The target is a PepSY domain-containing protein from Burkholderiaceae.

Target sequence: MKTMNVRLAAAVALIALPFAAHATGSCTTEPKTKWMQDKEVSSQLEKQGYQVKRVKTEGSCYEVYALDKKGNHHEMVVNPVDGKPVSEEVNE

Starting minibinder sequence: SAEDRRMVREAARRLDAIIAESQDQREFDRRFDALFEEVWQQPYDIPLWNRFDPVFAAHEREGNRLMAERARRAGLPPPQ

Predicted complex (target, then binder):
């Protein structure tokens, strides 16, 4: 009596896009010649009030270590092409 | 303060050792990252962090140059 009732919706559930998990390992497919320099990423973040302490290349991403105005530690995964954070962890 | 300067000097000595001891770029990256993370986990205030910044930045640049030179002398492709 094991009825396979799941054939109606099974395909749609598997299309859940890798949102946060995708950001941890891959940010772009563009070559490094198209990447912003780390100084440009740092400057962009500093205009937002961060004090950037390190920019590290990690796969196809930058990993940025920064302090906010209160001294809280921010670790950001940043798309190197446009300098936009794709994920962020804050440690107080 | 004198304690802050001692902490920064100790980190610099550890970074010098990492540069001197590391045999290739992968080992240097691993050890440099580990030391940076150790310092990063401390609840230091912003002025103390500002003292660490140039030390880590300069040692990363120096270490990368030395590891690339060692790879070239060994006939290996240059590291990233």
């Amino acid at each position: 009596m094991k009825t396979m009732n799941v054939r109606l919706a099974a395909a749609v559930a598997l299309i859940a896009l890798p949102f946060a998990a995708h950001a941890t390992g891959s940010c772009t497919t563009e070559p490094k010649t198209k990447w912003m320099q780390d100084k440009e990423v740092s400057s962009q973040l500093e205009k937002q009030g961060y004090q950037v302490k390190r920019v590290k290349t990690e796969g196809s991403c930058y990993e940025v270590y920064a302090l906010d105005k209160k001294g809280n530690h921010h670790e950001m995964v940043v798309n190197p092409v446009d300098g936009k954070p794709v994920s962020e962890e804050v440690n107080e | 303060s004198a304690e802050d300067r001692r902490m920064v000097r100790e980190a610099a000595r550890r970074l010098d050792a990492i540069i001197a001891e590391s045999q290739d770029q992968r080992e240097f990256d691993r050890r440099f990252d580990a030391l940076f993370e150790e310092v990063w986990q401390q609840p230091y205030d912003i002025p103390l962090w500002n003292r660490f910044d140039p030390v880590f930045a300069a040692h990363e640049r120096e270490g990368n140059r030395l590891m690339a030179e060692r790879a070239r002398r060994a006939g290996l492709p240059p590291p990233q």

All structures and binding outcomes described here are computational predictions, and none comes from an assay.

## Mutant 1: L66V

In the predictions, L66V appears to be neutral. Neither leucine nor valine at this position in binder helix 3 keeps in contact with the target. Elsewhere, binder Trp40 loses its hydrogen bond to target Glu75 at no evident cost. The starting design remains the parent sequence.

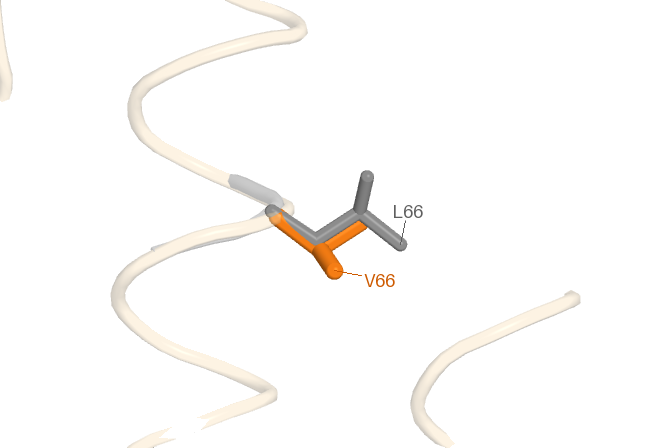
L66V, with the old binder overlaid on the new pose, the old side chain gray and the new one orange; target residues, blue in close-ups, are too distant to appear here. In every panel, a dashed line is a polar contact in that particular model; only those that persist from model to model count as bonds in the text.

## Mutant 2: F52L

Carrying F52L, the binder is predicted to interact with the target more strongly than the parent sequence does. Position 52, in helix 3, has no lasting target contact with either side chain. However, binder Tyr44 gains a backbone hydrogen bond to target His73, while the bond from binder Trp40 to target Glu75 disappears. The smaller leucine may let the binder settle differently against the target. F52L is carried forward.

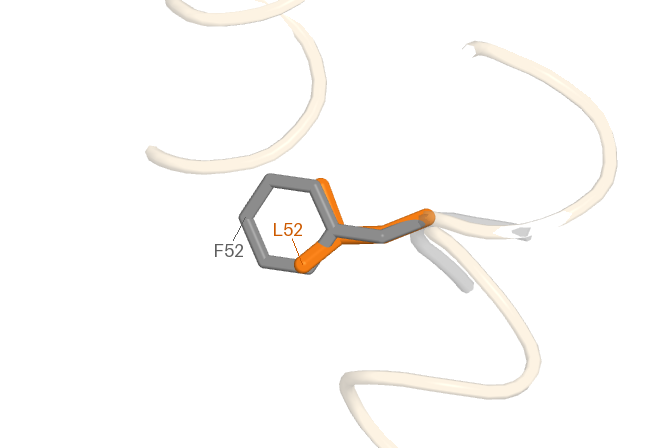
F52L, with the old binder overlaid on the new pose and no target residue nearby.

## Mutant 3: D33K

Under D33K, the interface is expected to become far weaker. Asp33, in binder helix 2, forms salt bridges with target Arg54 and Lys56, whereas the mutant cannot be placed reliably on the target. Lysine presumably turns attraction to this basic patch into repulsion. Asp33 is retained.

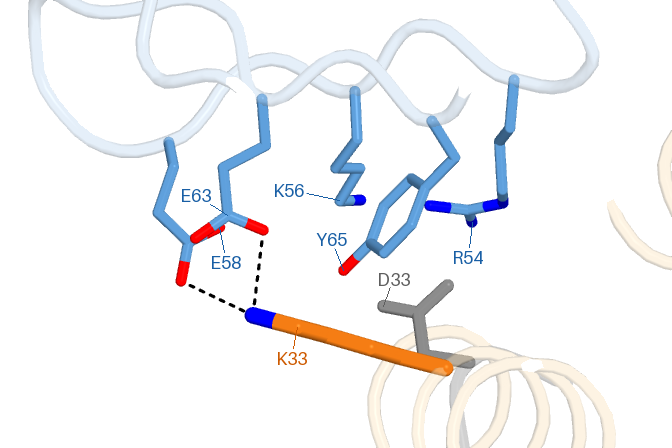
D33K, with target Arg54, Lys56, Glu58, Glu63 and Tyr65.

## Mutant 4: Q42S

Predicted binding strength for the Q42S mutant seems lower than for the parent sequence. Gln42, in the binder loop between helices 2 and 3, only grazes target His73, and serine does the same. The contacts do not explain the loss, and the substitution is dropped.

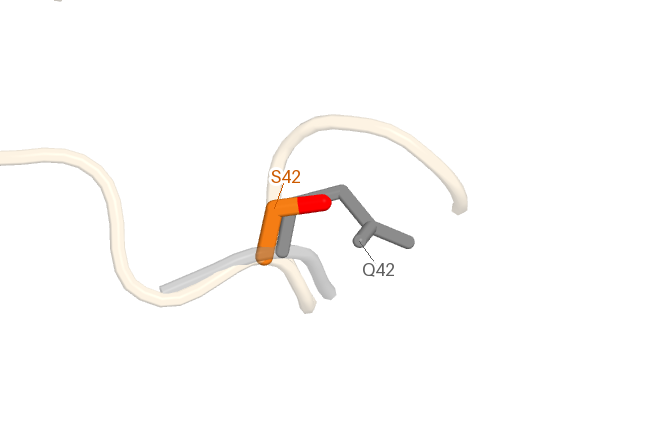
Q42S, with no target residue close enough to be drawn.

## Mutant 5: D45M

In the calculations, D45M appears to compromise binding severely. Asp45, in the same loop, has no persistent target contact, yet methionine leaves the binder without a convincing bound position. Aspartate just before a helix often caps it by accepting backbone hydrogen bonds, so Asp45 may stabilize the start of helix 3. It stays in the parent sequence.

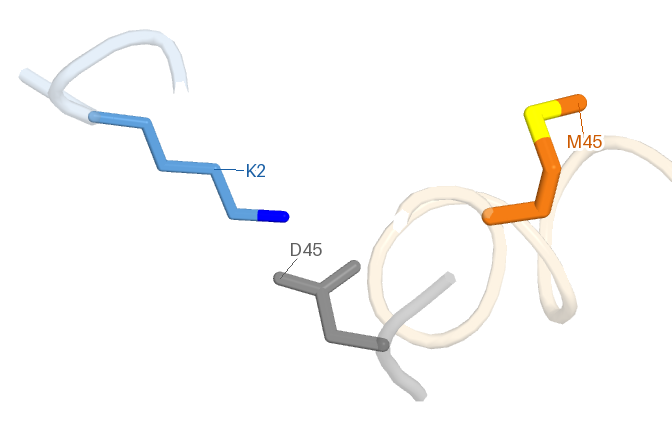
D45M, with the mutant overlaid on the parent's pose and target Lys2 shown.

## Mutant 6: W49H

With W49H, the binder forms a weaker modelled interaction than the parent sequence. Trp49, in helix 3, rests against target Leu67. Histidine keeps that contact, but the backbone hydrogen bond between binder Tyr44 and target His73 is lost. A smaller, more polar ring probably covers the leucine less well, and Trp49 is kept.

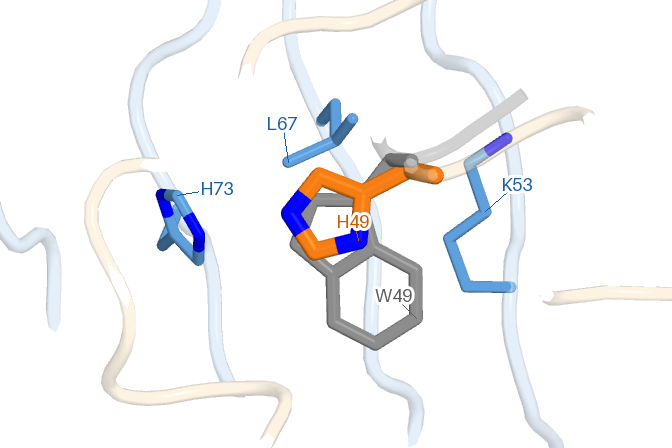
W49H, with target Lys53, Leu67 and His73.

## Mutant 7: M7L

Under M7L, the interface is predicted to become stronger. Position 7 lies in binder helix 1, where neither methionine nor leucine steadily engages the target, so the contacts offer no explanation. An effect on the binder's own packing is possible. M7L joins F52L in the parent sequence.

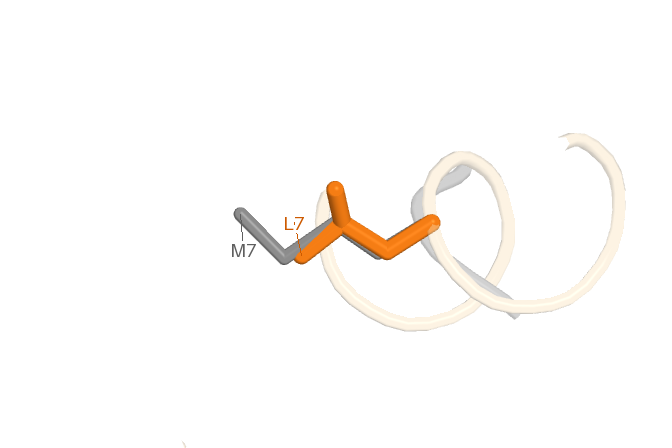
M7L, with no target residue near enough to show.

## Mutant 8: D33E

Computed binding strength for the D33E mutant seems lower than for the parent sequence. Like aspartate, glutamate forms salt bridges with target Arg54 and Lys56 and lies against the latter. With charge and partners unchanged, the loss may reflect a poorer fit of the longer, more flexible side chain. Asp33 again stays.

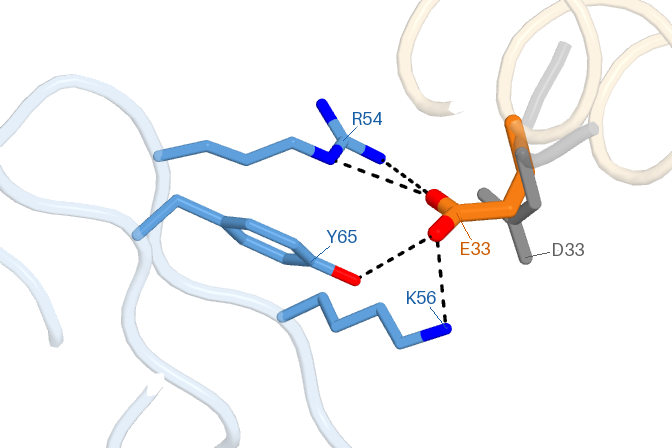
D33E, with target Arg54, Lys56 and Tyr65.

## Mutant 9: W40H

According to the modelling, W40H appears to impair binding greatly. Trp40, in binder helix 2, nestles among target Lys53, Tyr65, Ala66, Leu67 and His73, and makes a backbone hydrogen bond with His73. With histidine, no dependable complex emerges. Its single ring is probably too small and polar to cover the strand surface that the indole spans, and the substitution is discarded.

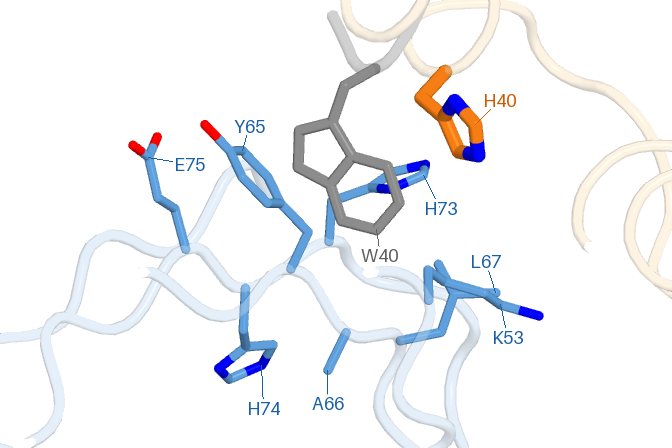
W40H, with target residues including Lys53, Tyr65, Leu67 and His73.

## Mutant 10: F36V

Carrying F36V, the binder is expected to hold the target far more weakly than the parent sequence does. Phe36, one helical turn from Trp40, presses against target Arg54 and Tyr65, while the valine mutant has no well-defined binding mode. Valine likely cannot reach across these side chains, and its branching also suits helices poorly. Phe36 is retained.

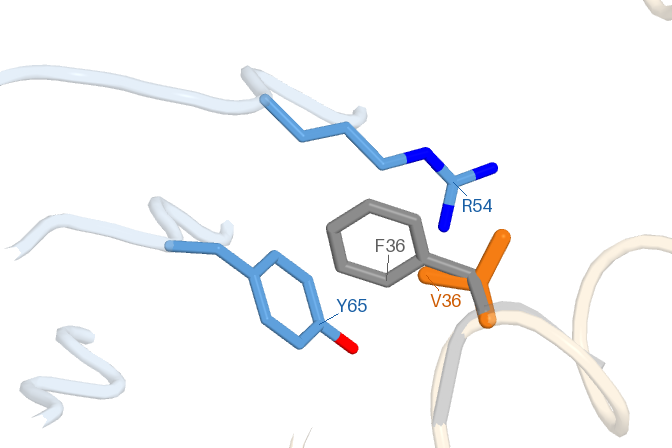
F36V, with target Arg54 and Tyr65.

## Mutant 11: Q42F

Under Q42F, the interface is predicted to become neither stronger nor weaker. Phenylalanine, like glutamine, only brushes target His73. Elsewhere, binder Glu37 gains a salt bridge to target Lys56 and escapes the like charge of target Glu75, and binder Trp49 gains contact with target His73. Binder Asn50, however, loses its hydrogen bond to target Lys53. These changes may offset one another, and the parent sequence is unchanged.

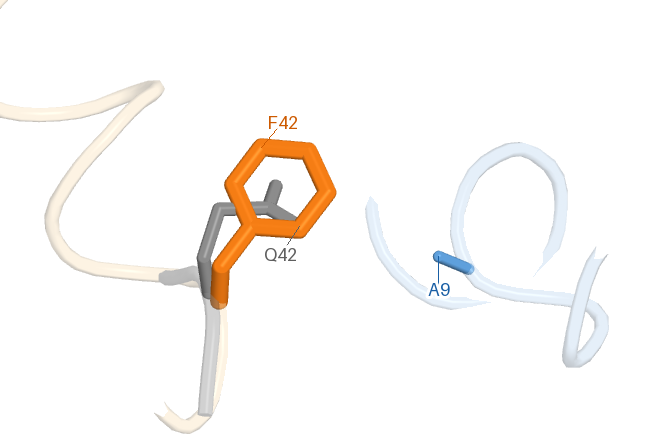
Q42F, with the old binder overlaid on the new pose and target Ala9 shown.

## Mutant 12: W40V

Modelled binding strength for the W40V mutant seems far below that of the parent sequence. Tryptophan's broad contact with target Lys53, Tyr65, Ala66, Leu67 and His73 gives way to an uncertain placement of the whole binder. Taken with W40H, this suggests that neither hydrophobicity nor aromaticity suffices without the size of the indole. Trp40 stays.

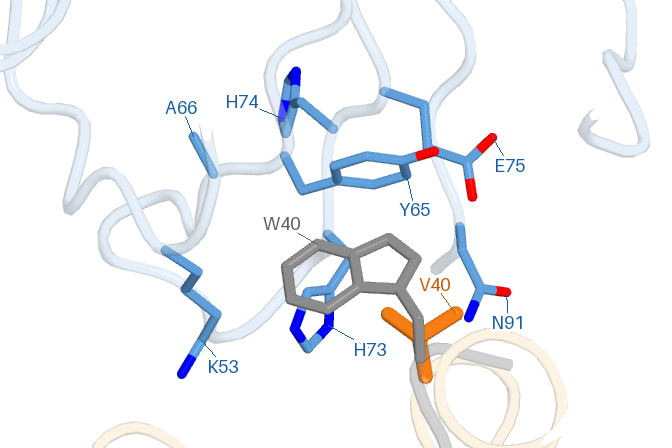
W40V, with target residues including Lys53, Tyr65, His73 and Glu75.

## Mutant 13: W49N

In the predictions, W49N appears to weaken binding sharply. Tryptophan covers target Leu67, whereas asparagine yields no trustworthy bound arrangement. The loss exceeds that with histidine, consistent with a position that tolerates a side chain less as it becomes smaller and more polar. The substitution is not adopted.

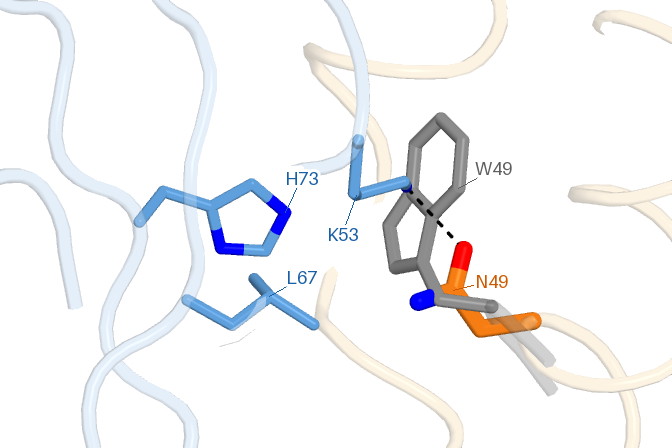
W49N, with target Lys53, Leu67 and His73.

## Mutant 14: D53A

With D53A, the binder forms a far stronger predicted interaction than the parent sequence. Binder Asp53, in helix 3, lies against target Lys53 and forms a salt bridge with it. Alanine keeps the packing without the bridge, and binder Ile46 gains contact with target Leu67. One interpretation is that the carboxylate costs more in crowding and lost hydration than its salt bridge repays, whereas a methyl group fits comfortably along the lysine's hydrocarbon stem. D53A is carried forward.

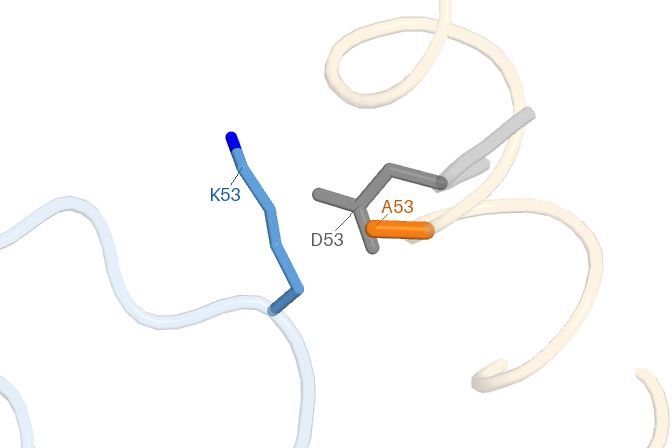
Binder substitution D53A, with target Lys53.

## Mutant 15: D45Y

Under D45Y, the interface is expected to become much weaker. In the current parent sequence, Asp45 just reaches target Leu67. Tyrosine makes no stable contact, and the binder shifts on the target. Binder Ile46 exchanges target Leu67 for His73, binder Tyr44 loses its backbone hydrogen bond to target His73, and binder Asp33 no longer rests against target Lys56. As with D45M, the result suggests a structural role for Asp45, which is retained.

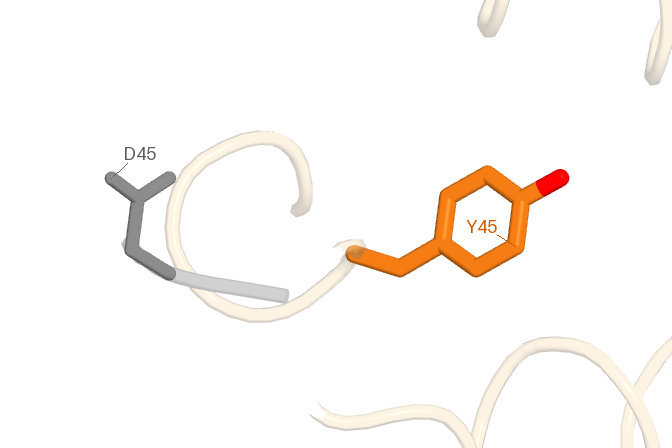
D45Y, with the old binder overlaid on the new pose and no target residue within drawing range.

## Mutant 16: Q41V

Predicted binding strength for the Q41V mutant seems level with the parent sequence. Gln41, in binder helix 2, has only glancing contact with target Glu75 and Asn91, and valine keeps none. These peripheral contacts apparently contribute little. The substitution is not taken up.

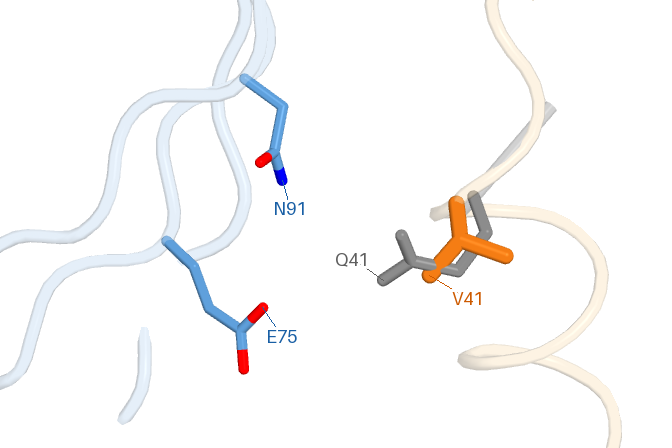
Q41V, with target Glu75 and Asn91.

## Mutant 17: E37D

In the calculations, E37D appears to be neutral. Glu37, in binder helix 2, lies against target Tyr65 and hydrogen bonds to it, but also sits near the negative charge of target Glu75. The shorter aspartate scarcely reaches Tyr65, and relief from repulsion may balance the lost contact. Glu37 remains.

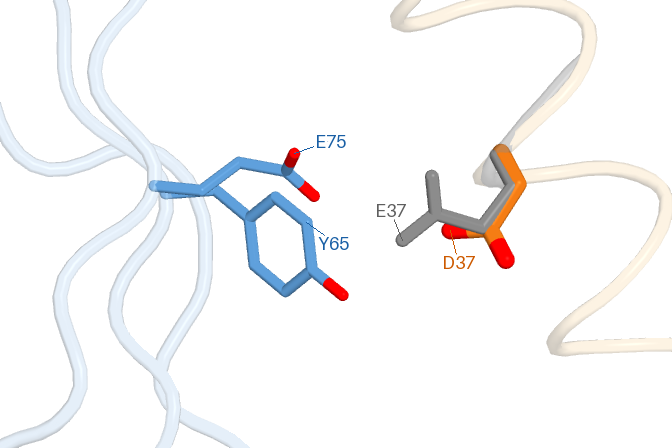
E37D, with target Tyr65 and Glu75.

## The resulting design and the target's preferences

The best design overall is M7L+F52L+D53A. Its interface is modelled with confidence, and it is predicted to bind far better than the starting design.

Final sequence: SAEDRRLVREAARRLDAIIAESQDQREFDRRFDALFEEVWQQPYDIPLWNRLAPVFAAHEREGNRLMAERARRAGLPPPQ

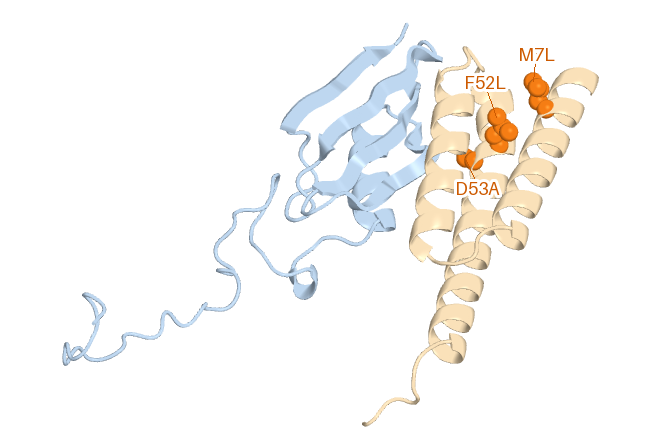
The final complex, with the target pale blue, the binder pale orange and the side chains that differ from the start as orange spheres.

The predictions favor a binder that lays large aromatic side chains from helices 2 and 3 across the target's strands. Binder Trp40 covers the surface around target Tyr65, Leu67 and His73, flanked by Phe36 on target Arg54 and Tyr65 and by Trp49 on target Lys53 and Leu67. Every smaller replacement tried at these positions weakens predicted binding. Binder Ile46 extends the packing to target Gln51, Leu67 and Gly71, and binder Tyr44 adds a backbone hydrogen bond to target His73.

The favored charge depends on location. Target Arg54 and Lys56 are best met by a short acidic side chain at binder position 33, where glutamate is worse than aspartate and lysine far worse. Opposite target Lys53, by contrast, a small nonpolar alanine at binder position 53 is much preferred to a salt-bridging aspartate. Binder Phe32 and Glu60 also contact target Arg54, and binder Asn50 hydrogen bonds to target Lys53, although their importance, like that of Tyr44 and Ile46, is untested by substitution.

Away from the main contacts, the predictions favor leucine at binder positions 7 and 52 and aspartate at 45, and they tolerate the changes tried at 37, 41 and 66. Position 42 accepts phenylalanine but fares worse with serine. Above all, they argue against shrinking the aromatic anchors, placing a positive charge at position 33, or replacing the loop's Asp45 with a bulky uncharged residue.